# A two-helix minibinder on a bacterial lipoprotein: mutations at the interface, one mutant at a time

The target is a bacterial lipoprotein with a Yx(FWY)xxD motif; the sequence shown may be one domain of it. Nothing here has been measured: every structure and every binding outcome below comes from computation.

Target: MKTITAALAALLLSTAASFAAEAWKEAEVNGTKIYTDANGMTLYTYDKDEKGKTNCYDKCATNWPPLKAKAGAKADDEWSVVDRTDGTKMWAYDGKPVYTFIKDKKAGDVTGDGVAGVWHVVKAD

Starting binder, 63 residues: SPEKERLQAQINAVDAEIIDKFLDRFVDAKAAGASKEELQAIRQEMKPYRDRVDELIAQLKAQ

The predicted pose of the binder on its target:
Amino acid sequence: MKTITAALAALLLSTAASFAAEAWKEAEVNGTKIYTDANGMTLYTYDKDEKGKTNCYDKCATNWPPLKAKAGAKADDEWSVVDRTDGTKMWAYDGKPVYTFIKDKKAGDVTGDGVAGVWHVVKAD
Amino acid sequence: SPEKERLQAQINAVDAEIIDKFLDRFVDAKAAGASKEELQAIRQEMKPYRDRVDELIAQLKAQ
């Protein structure tokens, strides 16, 4: 008598891989590749900033939270670290400081784009 | 420097004024499907404030 061998059940092997998560990700919104934070929230530049320098403090930073850089964070390709006057650090793309926007409610929201004519989504190319 | 700190505080105050007067109106209009022309009209109202920020930044850079 021939017996059918039981198929091996797919085992969910949980590997504890420690990934160094980047503070940014690429995403696609409306056919455009953009940069987001690690949670998929859209990143923006501010035209009143300068290369390597933020001018966004107080209520500006409350509404446009800087993308925080950890102590010891290192530049990586187009991404660099900018000091804030309170001693914290933030990320910059192509030397331009980058921010999220508090009125974006979910991943893929771009409600900050074009605000005051000076806030722009960071495009990934 | 005290002058750089003073100029930054003035920039912060103008940014706060822009946010208080225009941010909700712009974002809500965009969410409601306002035309590019309607959004541009709101941006045009912000122009005197943007120009003041530019002037203050120019003074800050000259320090």

The modelled binder lays two helices on the target. Along helix 1, Gln8 and Asn12 sit by the target's Asn55, Tyr57 and Asp58. Ala16, Ile19 and Asp20 meet Lys59, and Leu23, Asp24 and Val27 reach Phe101 and Lys103. Phe26 and Lys30 finish near Asp113 to Val115. Helix 2 starts with Arg43 and Met46 at Gly114 to Gly117 and ends with Val53, Asp54, Ile57 and Lys61 around Lys48 and Glu50.

Each mutant is built on the best design so far, which I call the reference.

## K30I with R43E

Affinity annotation (K30I, R43E): no predicted departure from the reference, which stays as it is. Lys30 hydrogen-bonds to the target's backbone at Val110 and Asp113; Ile30 swaps that for packing against Val115. Arg43 bonds to the backbone of Gly114 and covers Gly114, Ala116 and Gly117, while Glu43 keeps only a slight touch on Gly117. The new greasy contact at Val115 may offset some of the lost polar ones.

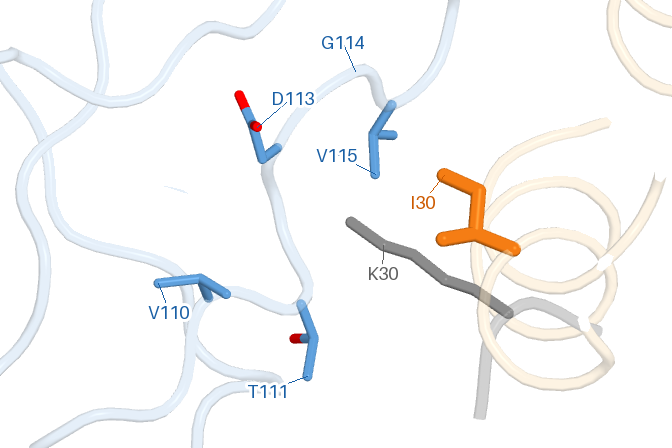
K30I in close-up, with the old side chain gray, the new one orange, and target residues Val110, Thr111, Asp113, Gly114 and Val115 blue. Dashes in these pictures mark polar contacts in a single prediction; the discussion ignores those that don't recur across predictions.

## D24L with R43E

I'd call D24L plus R43E a clear loser for predicted binding, so the reference stands. Asp24 forms a salt bridge with the target's Lys103, and Leu24 merely grazes that lysine. Glu43 again loses most of Arg43's contacts. Since R43E also appears in the level mutant above, suspicion leans towards D24L: leucine has no charge to pair with Lys103. That's an inference, as neither mutation is tested alone.

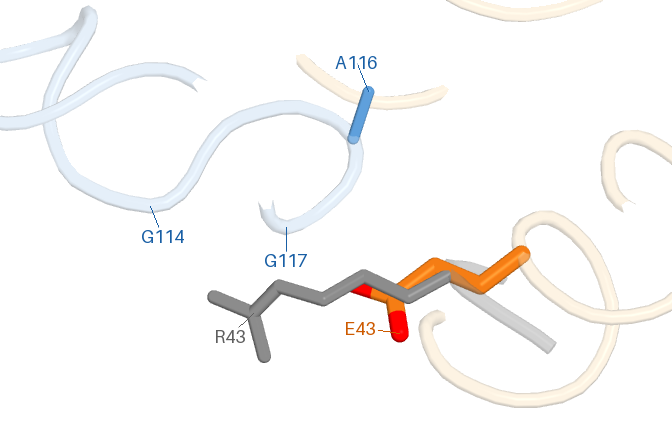
R43E in close-up, with target residues Gly114, Ala116 and Gly117.

## N12L with I57K

Entry: N12L and I57K, binder against the target: a large predicted regression from the reference, which is kept. In the reference, Asn12 hydrogen-bonds to the target's Asp58 and packs on Tyr57 and Asp58, while Ile57 rests on Lys48. The mutant gives no reliable pose, so its new contacts can't be read. Leucine can't hydrogen-bond through its side chain, and a lysine beside Lys48 puts like charges together; either could contribute.

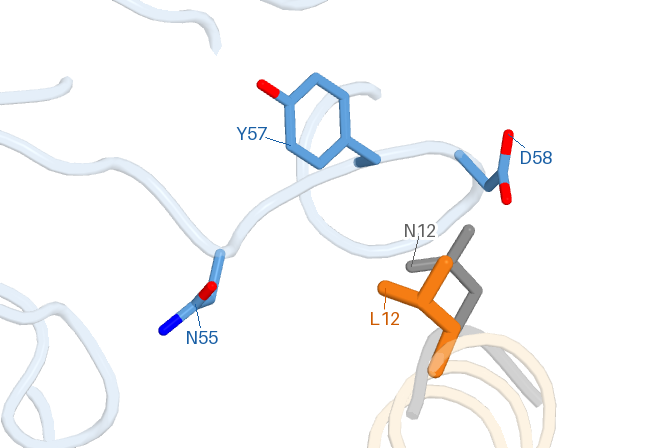
N12L in close-up, with target residues Asn55, Tyr57 and Asp58.

## Q8E with R43L

The predicted outcome of Q8E and R43L is a plain loss of binding, and the reference is unchanged. Gln8 bonds to the backbone of the target's Asn55 and packs on Tyr57; Glu8 holds no lasting contact. Leu43 still packs on Ala116 but gives up Arg43's bond to Gly114. Both positions lose contacts, so the blame can't be divided.

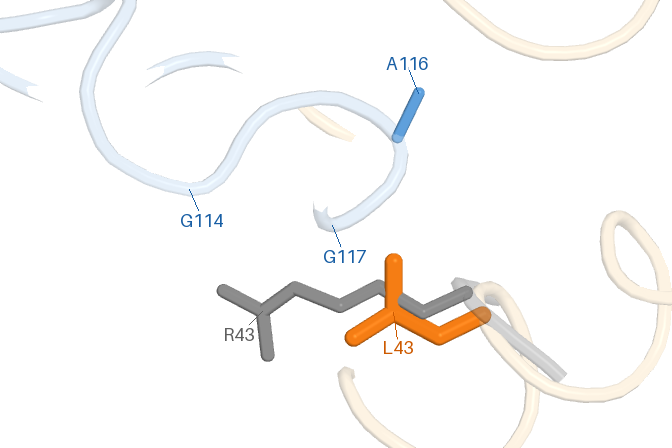
R43L in close-up, with target residues Gly114, Ala116 and Gly117.

## Q8E with I57H

If this binder is edited by Q8E and I57H, it is predicted to bind the target far less strongly; the reference stays. The positions at stake are Gln8, at Asn55 and Tyr57, and Ile57, on Lys48. No trustworthy pose comes back, so the contacts don't explain the drop. One possible factor is that histidine is more polar than isoleucine and gives up some greasy surface.

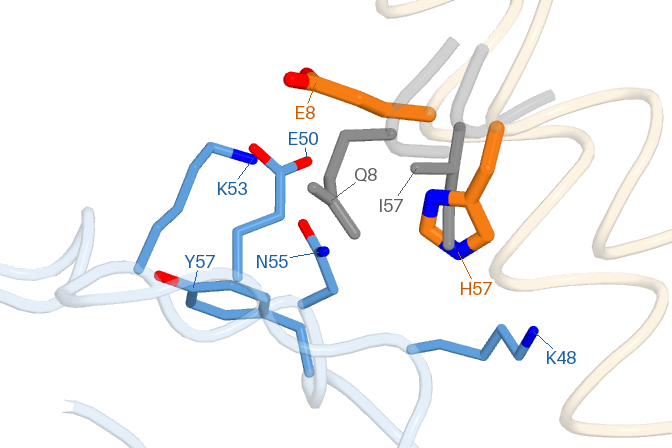
I57H and Q8E in close-up, with target residues Lys48, Glu50, Lys53, Asn55 and Tyr57.

## Q8D with L60I

Affinity annotation (Q8D, L60I): a steep predicted decline from the reference, which is retained. Leu60 only skims the target's Lys53 and Asn55, so it has little contact to lose, whereas Gln8 has a hydrogen bond and packing at stake. That makes Q8D the likelier problem, though the model settles on no dependable pose and the pair is never split.

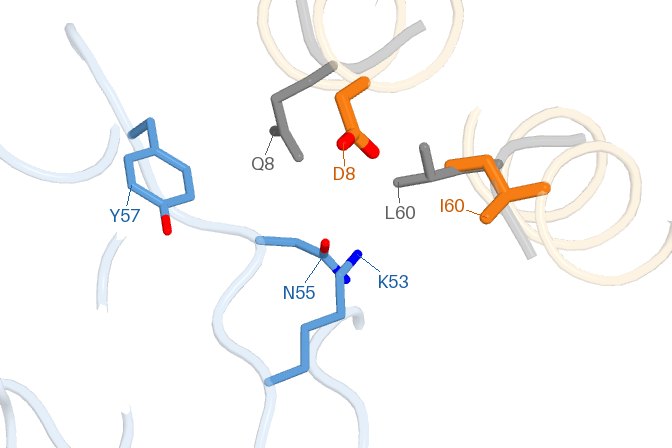
Q8D and L60I in close-up, with target residues Lys53, Asn55 and Tyr57.

## R43I with K61R

I'd call R43I plus K61R a winner for predicted binding, by a plain margin, and both mutations carry forward into a new reference. Ile43 drops Arg43's hydrogen bond to Gly114 but still packs on the target's Ala116 and Gly117. At the far end of helix 2, Lys61 only packs on Glu50, while Arg61 forms a salt bridge with it. A greasy side chain on small residues and a new charge pair both make sense, but the pair arrives together and shares the credit.

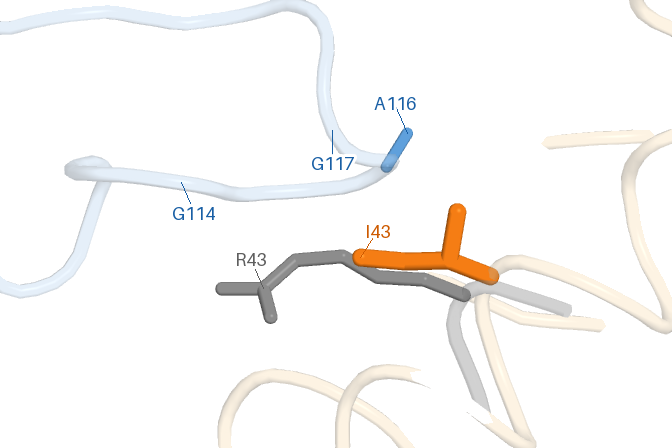
R43I in close-up, with target residues Gly114, Ala116 and Gly117.

## I11L with I57K

Entry: I11L and I57K, binder against the target: a large predicted regression from the reference, so neither mutation is kept. The contacts look healthy. Leu11 packs on the target's Asn55, which Ile11 scarcely reaches, and Lys57 bonds to the backbone of Lys48 and packs on Lys48 and Glu50. The listed contacts therefore don't account for the result; placing a positive charge next to Lys48 is one plausible cost.

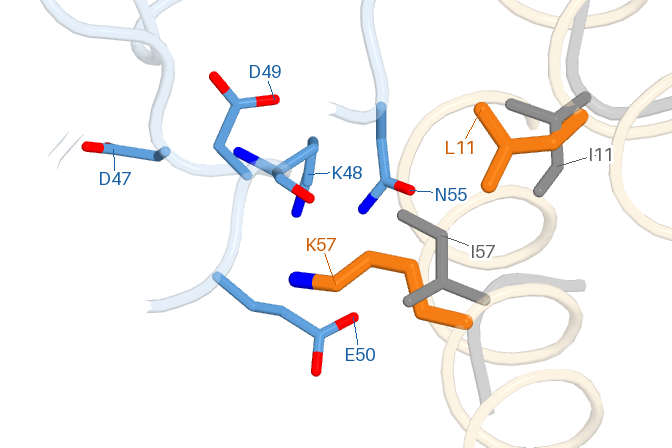
I57K and I11L in close-up, with target residues Asp47, Lys48, Asp49, Glu50 and Asn55.

## F26M with R50E

The outcome of F26M and R50E is no real change in predicted binding, and the reference stays put. Phe26 packs on the target's Gly114 and Val115; Met26 keeps only Val115. Arg50 has just light contact with Lys48, Ala116 and Val118, while Glu50 gains a salt bridge with Lys48. Opposite charges suit each other there, but Asp54 stops packing on that same lysine, so the gain may be partly cancelled.

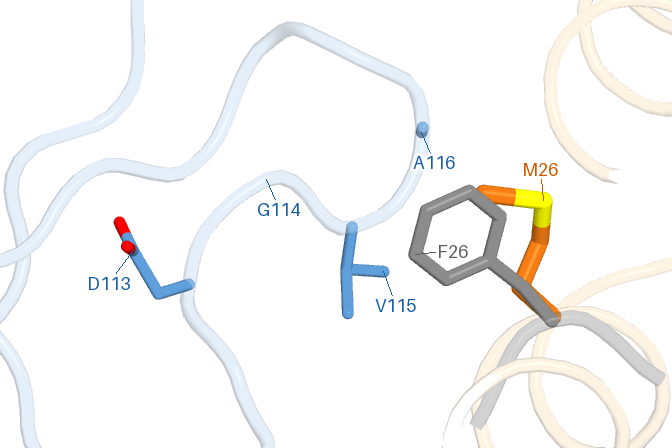
F26M in close-up, with target residues Asp113, Gly114, Val115 and Ala116.

## A16E with D20A

If this binder is edited by A16E and D20A, it is predicted to bind the target far less strongly, and the reference holds. Both residues face the target's Lys59. Glu16 packs on it much as Ala16 does, without forming a salt bridge. Ala20 loses the salt bridge that Asp20 makes and keeps no steady contact. The missing charge pair is the most visible loss, though A16E isn't cleared.

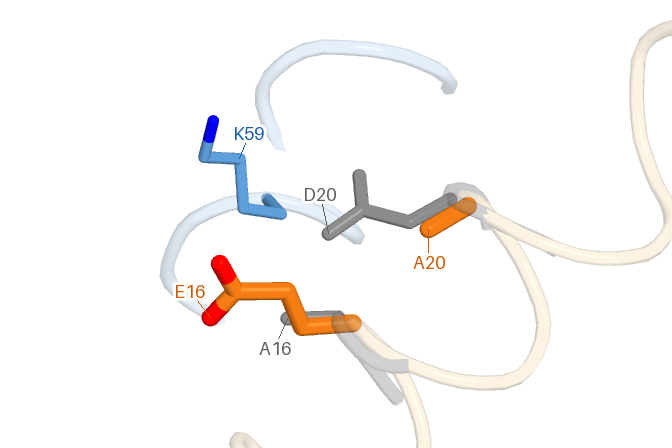
A16E and D20A in close-up, with target residue Lys59.

## I19D with I43M

Affinity annotation (I19D, I43M): a large predicted decline from the reference, which remains. Ile19 packs on the target's Lys59; Asp19 trades that for a hydrogen bond to Asn63. Met43 covers the same Ala116 and Gly117 as Ile43. The contacts change mainly at position 19, where a charged side chain replaces a greasy one, so I19D is the chief suspect.

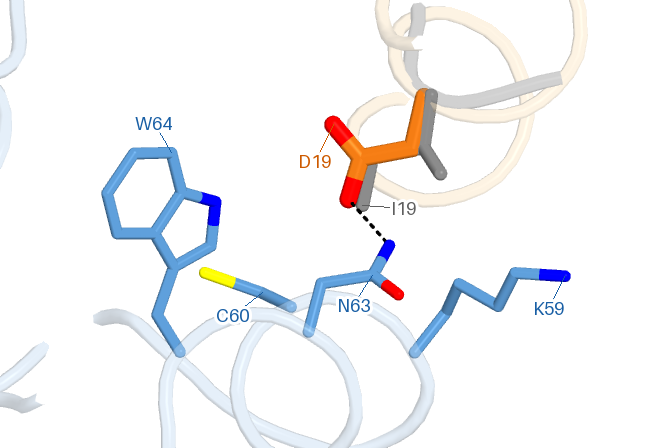
I19D in close-up, with target residues Lys59, Cys60, Asn63 and Trp64.

## A31R with I57K

I'd call A31R plus I57K a loser for predicted binding, and by a lot; the reference is untouched. Ala31 makes no steady contact with the target, while Ile57 packs on Lys48 and Asn55. That points to I57K, again with its like charge near Lys48, but the mutant has no pose firm enough to check this.

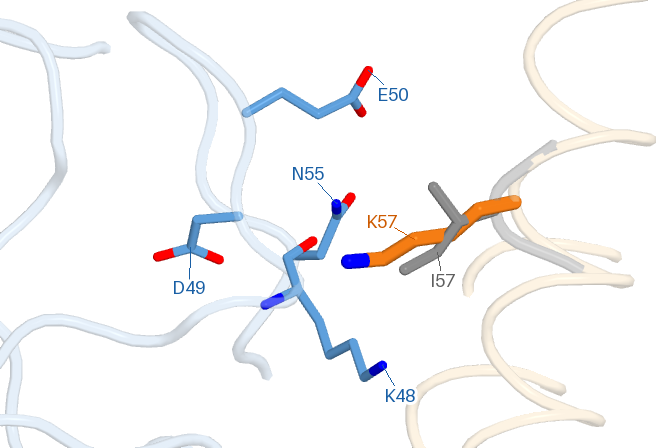
I57K in close-up, the variant laid onto the earlier design's pose, with target residues Lys48, Asp49, Glu50 and Asn55.

## I19D with I43Y

Entry: I19D and I43Y, binder against the target: a large predicted regression from the reference, which is kept. Tyr43 holds Ala116 and Gly117 and adds a hydrogen bond to the backbone of Gly114. Asp19 once more swaps packing on Lys59 for a bond to Asn63. Extra contacts at position 43 don't rescue the mutant, which fits I19D being costly.

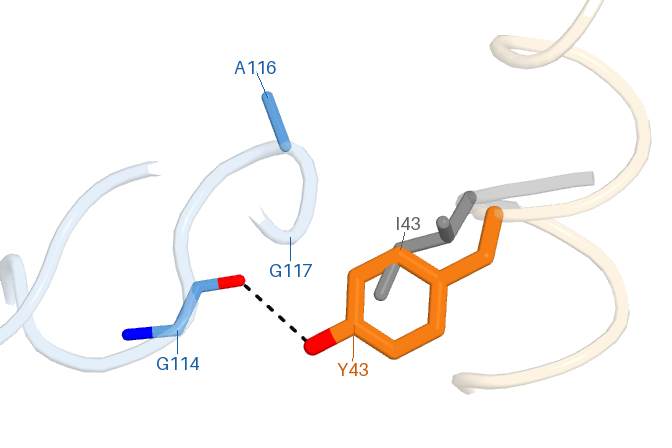
I43Y in close-up, with target residues Gly114, Ala116 and Gly117.

## N12D with I57K

The outcome of N12D and I57K is a large predicted loss of binding, and the reference stands. Asn12 hydrogen-bonds to the target's Asp58, so an aspartate there would set two negative charges against each other. Lys57 brings its own like-charge problem at Lys48. With no believable pose, these remain inferences.

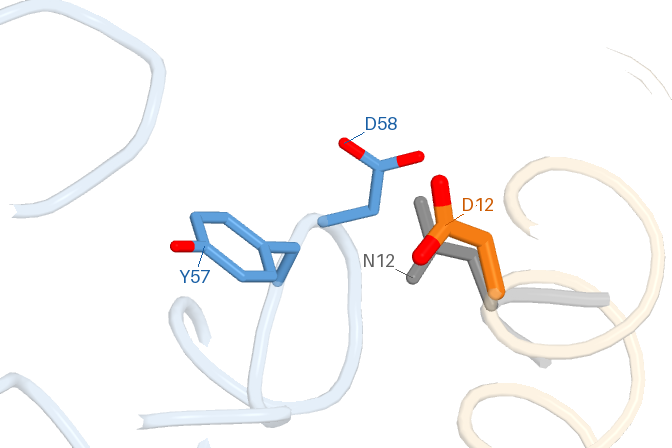
N12D in close-up, the variant laid onto the earlier design's pose, with target residues Tyr57 and Asp58.

## I19M with K30Q

If this binder is edited by I19M and K30Q, it is predicted to bind the target far less strongly; the reference is retained. Met19 leaves Lys59 and packs on Asn63 and Trp64 instead. Gln30 loses Lys30's bond to the backbone of Asp113 and only brushes Thr111 and Asp113. Methionine is still greasy, so polarity can't be the whole story at position 19, and K30Q may share the blame.

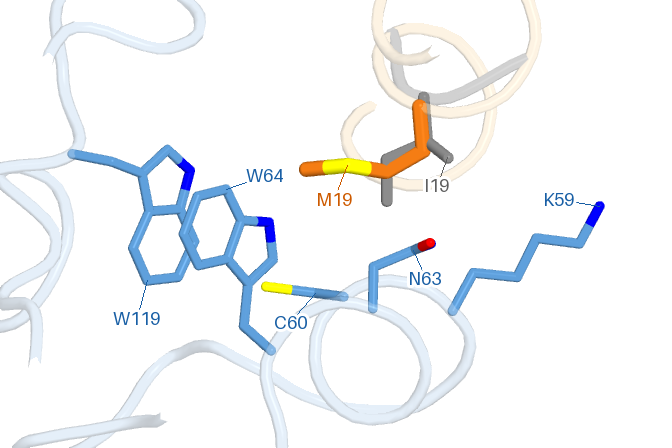
I19M in close-up, with target residues Lys59, Cys60, Asn63, Trp64 and Trp119.

## D15Q with R50F

Affinity annotation (D15Q, R50F): a plain predicted improvement over the reference, and both mutations are carried forward. Asp15 has one hydrogen bond to the target's Tyr46. Gln15 keeps it, packs on Tyr46 and adds a bond to the backbone of Asn55. Phe50 packs on Lys48, Ala116 and Val118, where Arg50 has only light contact. More buried greasy surface is a fair reading, but the two mutations aren't separated.

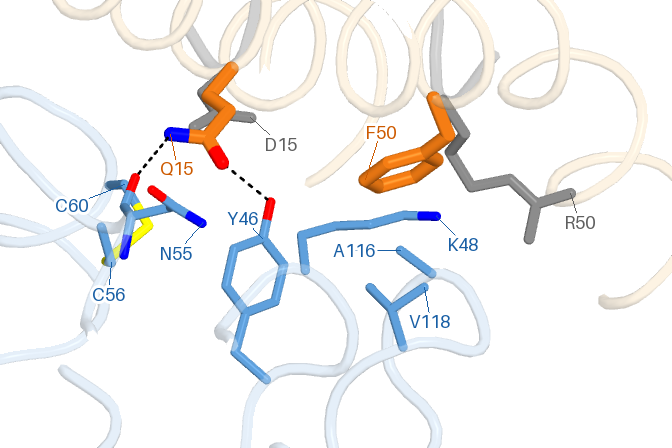
D15Q and R50F in close-up, with target residues Tyr46, Lys48, Asn55, Cys56, Cys60, Ala116 and Val118.

## The final design

This last mutant is the overall best, predicted to bind far better than the starting design. It carries D15Q, R43I, R50F and K61R, and its modelled interface is confident.

Final binder: SPEKERLQAQINAVQAEIIDKFLDRFVDAKAAGASKEELQAIIQEMKPYFDRVDELIAQLRAQ

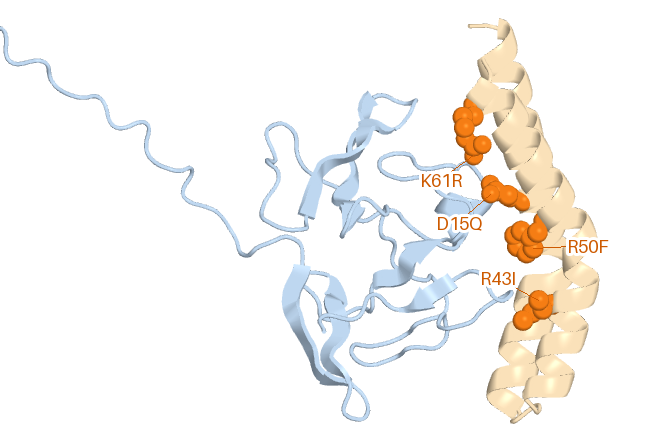
The whole final complex, with the target pale blue, the binder pale orange, and the side chains that differ from the start as orange spheres.

## What this target wants from a binder

The predictions favor a helix 1 that matches polar and charged spots precisely. Gln8 and Asn12 suit the stretch from Asn55 to Asp58, and every mutant replacing either one does worse, always with a partner mutation. Gln15 serves Tyr46 and Asn55. Asp20 and Asp24 pair with Lys59 and Lys103, and it looks wise to keep those negative charges. Ile19 is best left alone, since aspartate and methionine both appear only in heavily losing pairs.

On helix 2, the predictions favor greasy side chains: isoleucine at 43 over Ala116, and phenylalanine at 50 across Lys48, Ala116 and Val118. Neither spot is absolute, because glutamate appears at each in a pair that merely breaks even. Keep Ile57 on Lys48 and Asn55; lysine or histidine there features only in large losses, though never alone. Arg61 is a sensible partner for Glu50.

Above all, avoid positive charge beside Lys48 and negative charge beside Asp58, and don't judge a mutation by its contacts alone: I11L with I57K gains several and is still predicted to bind far worse.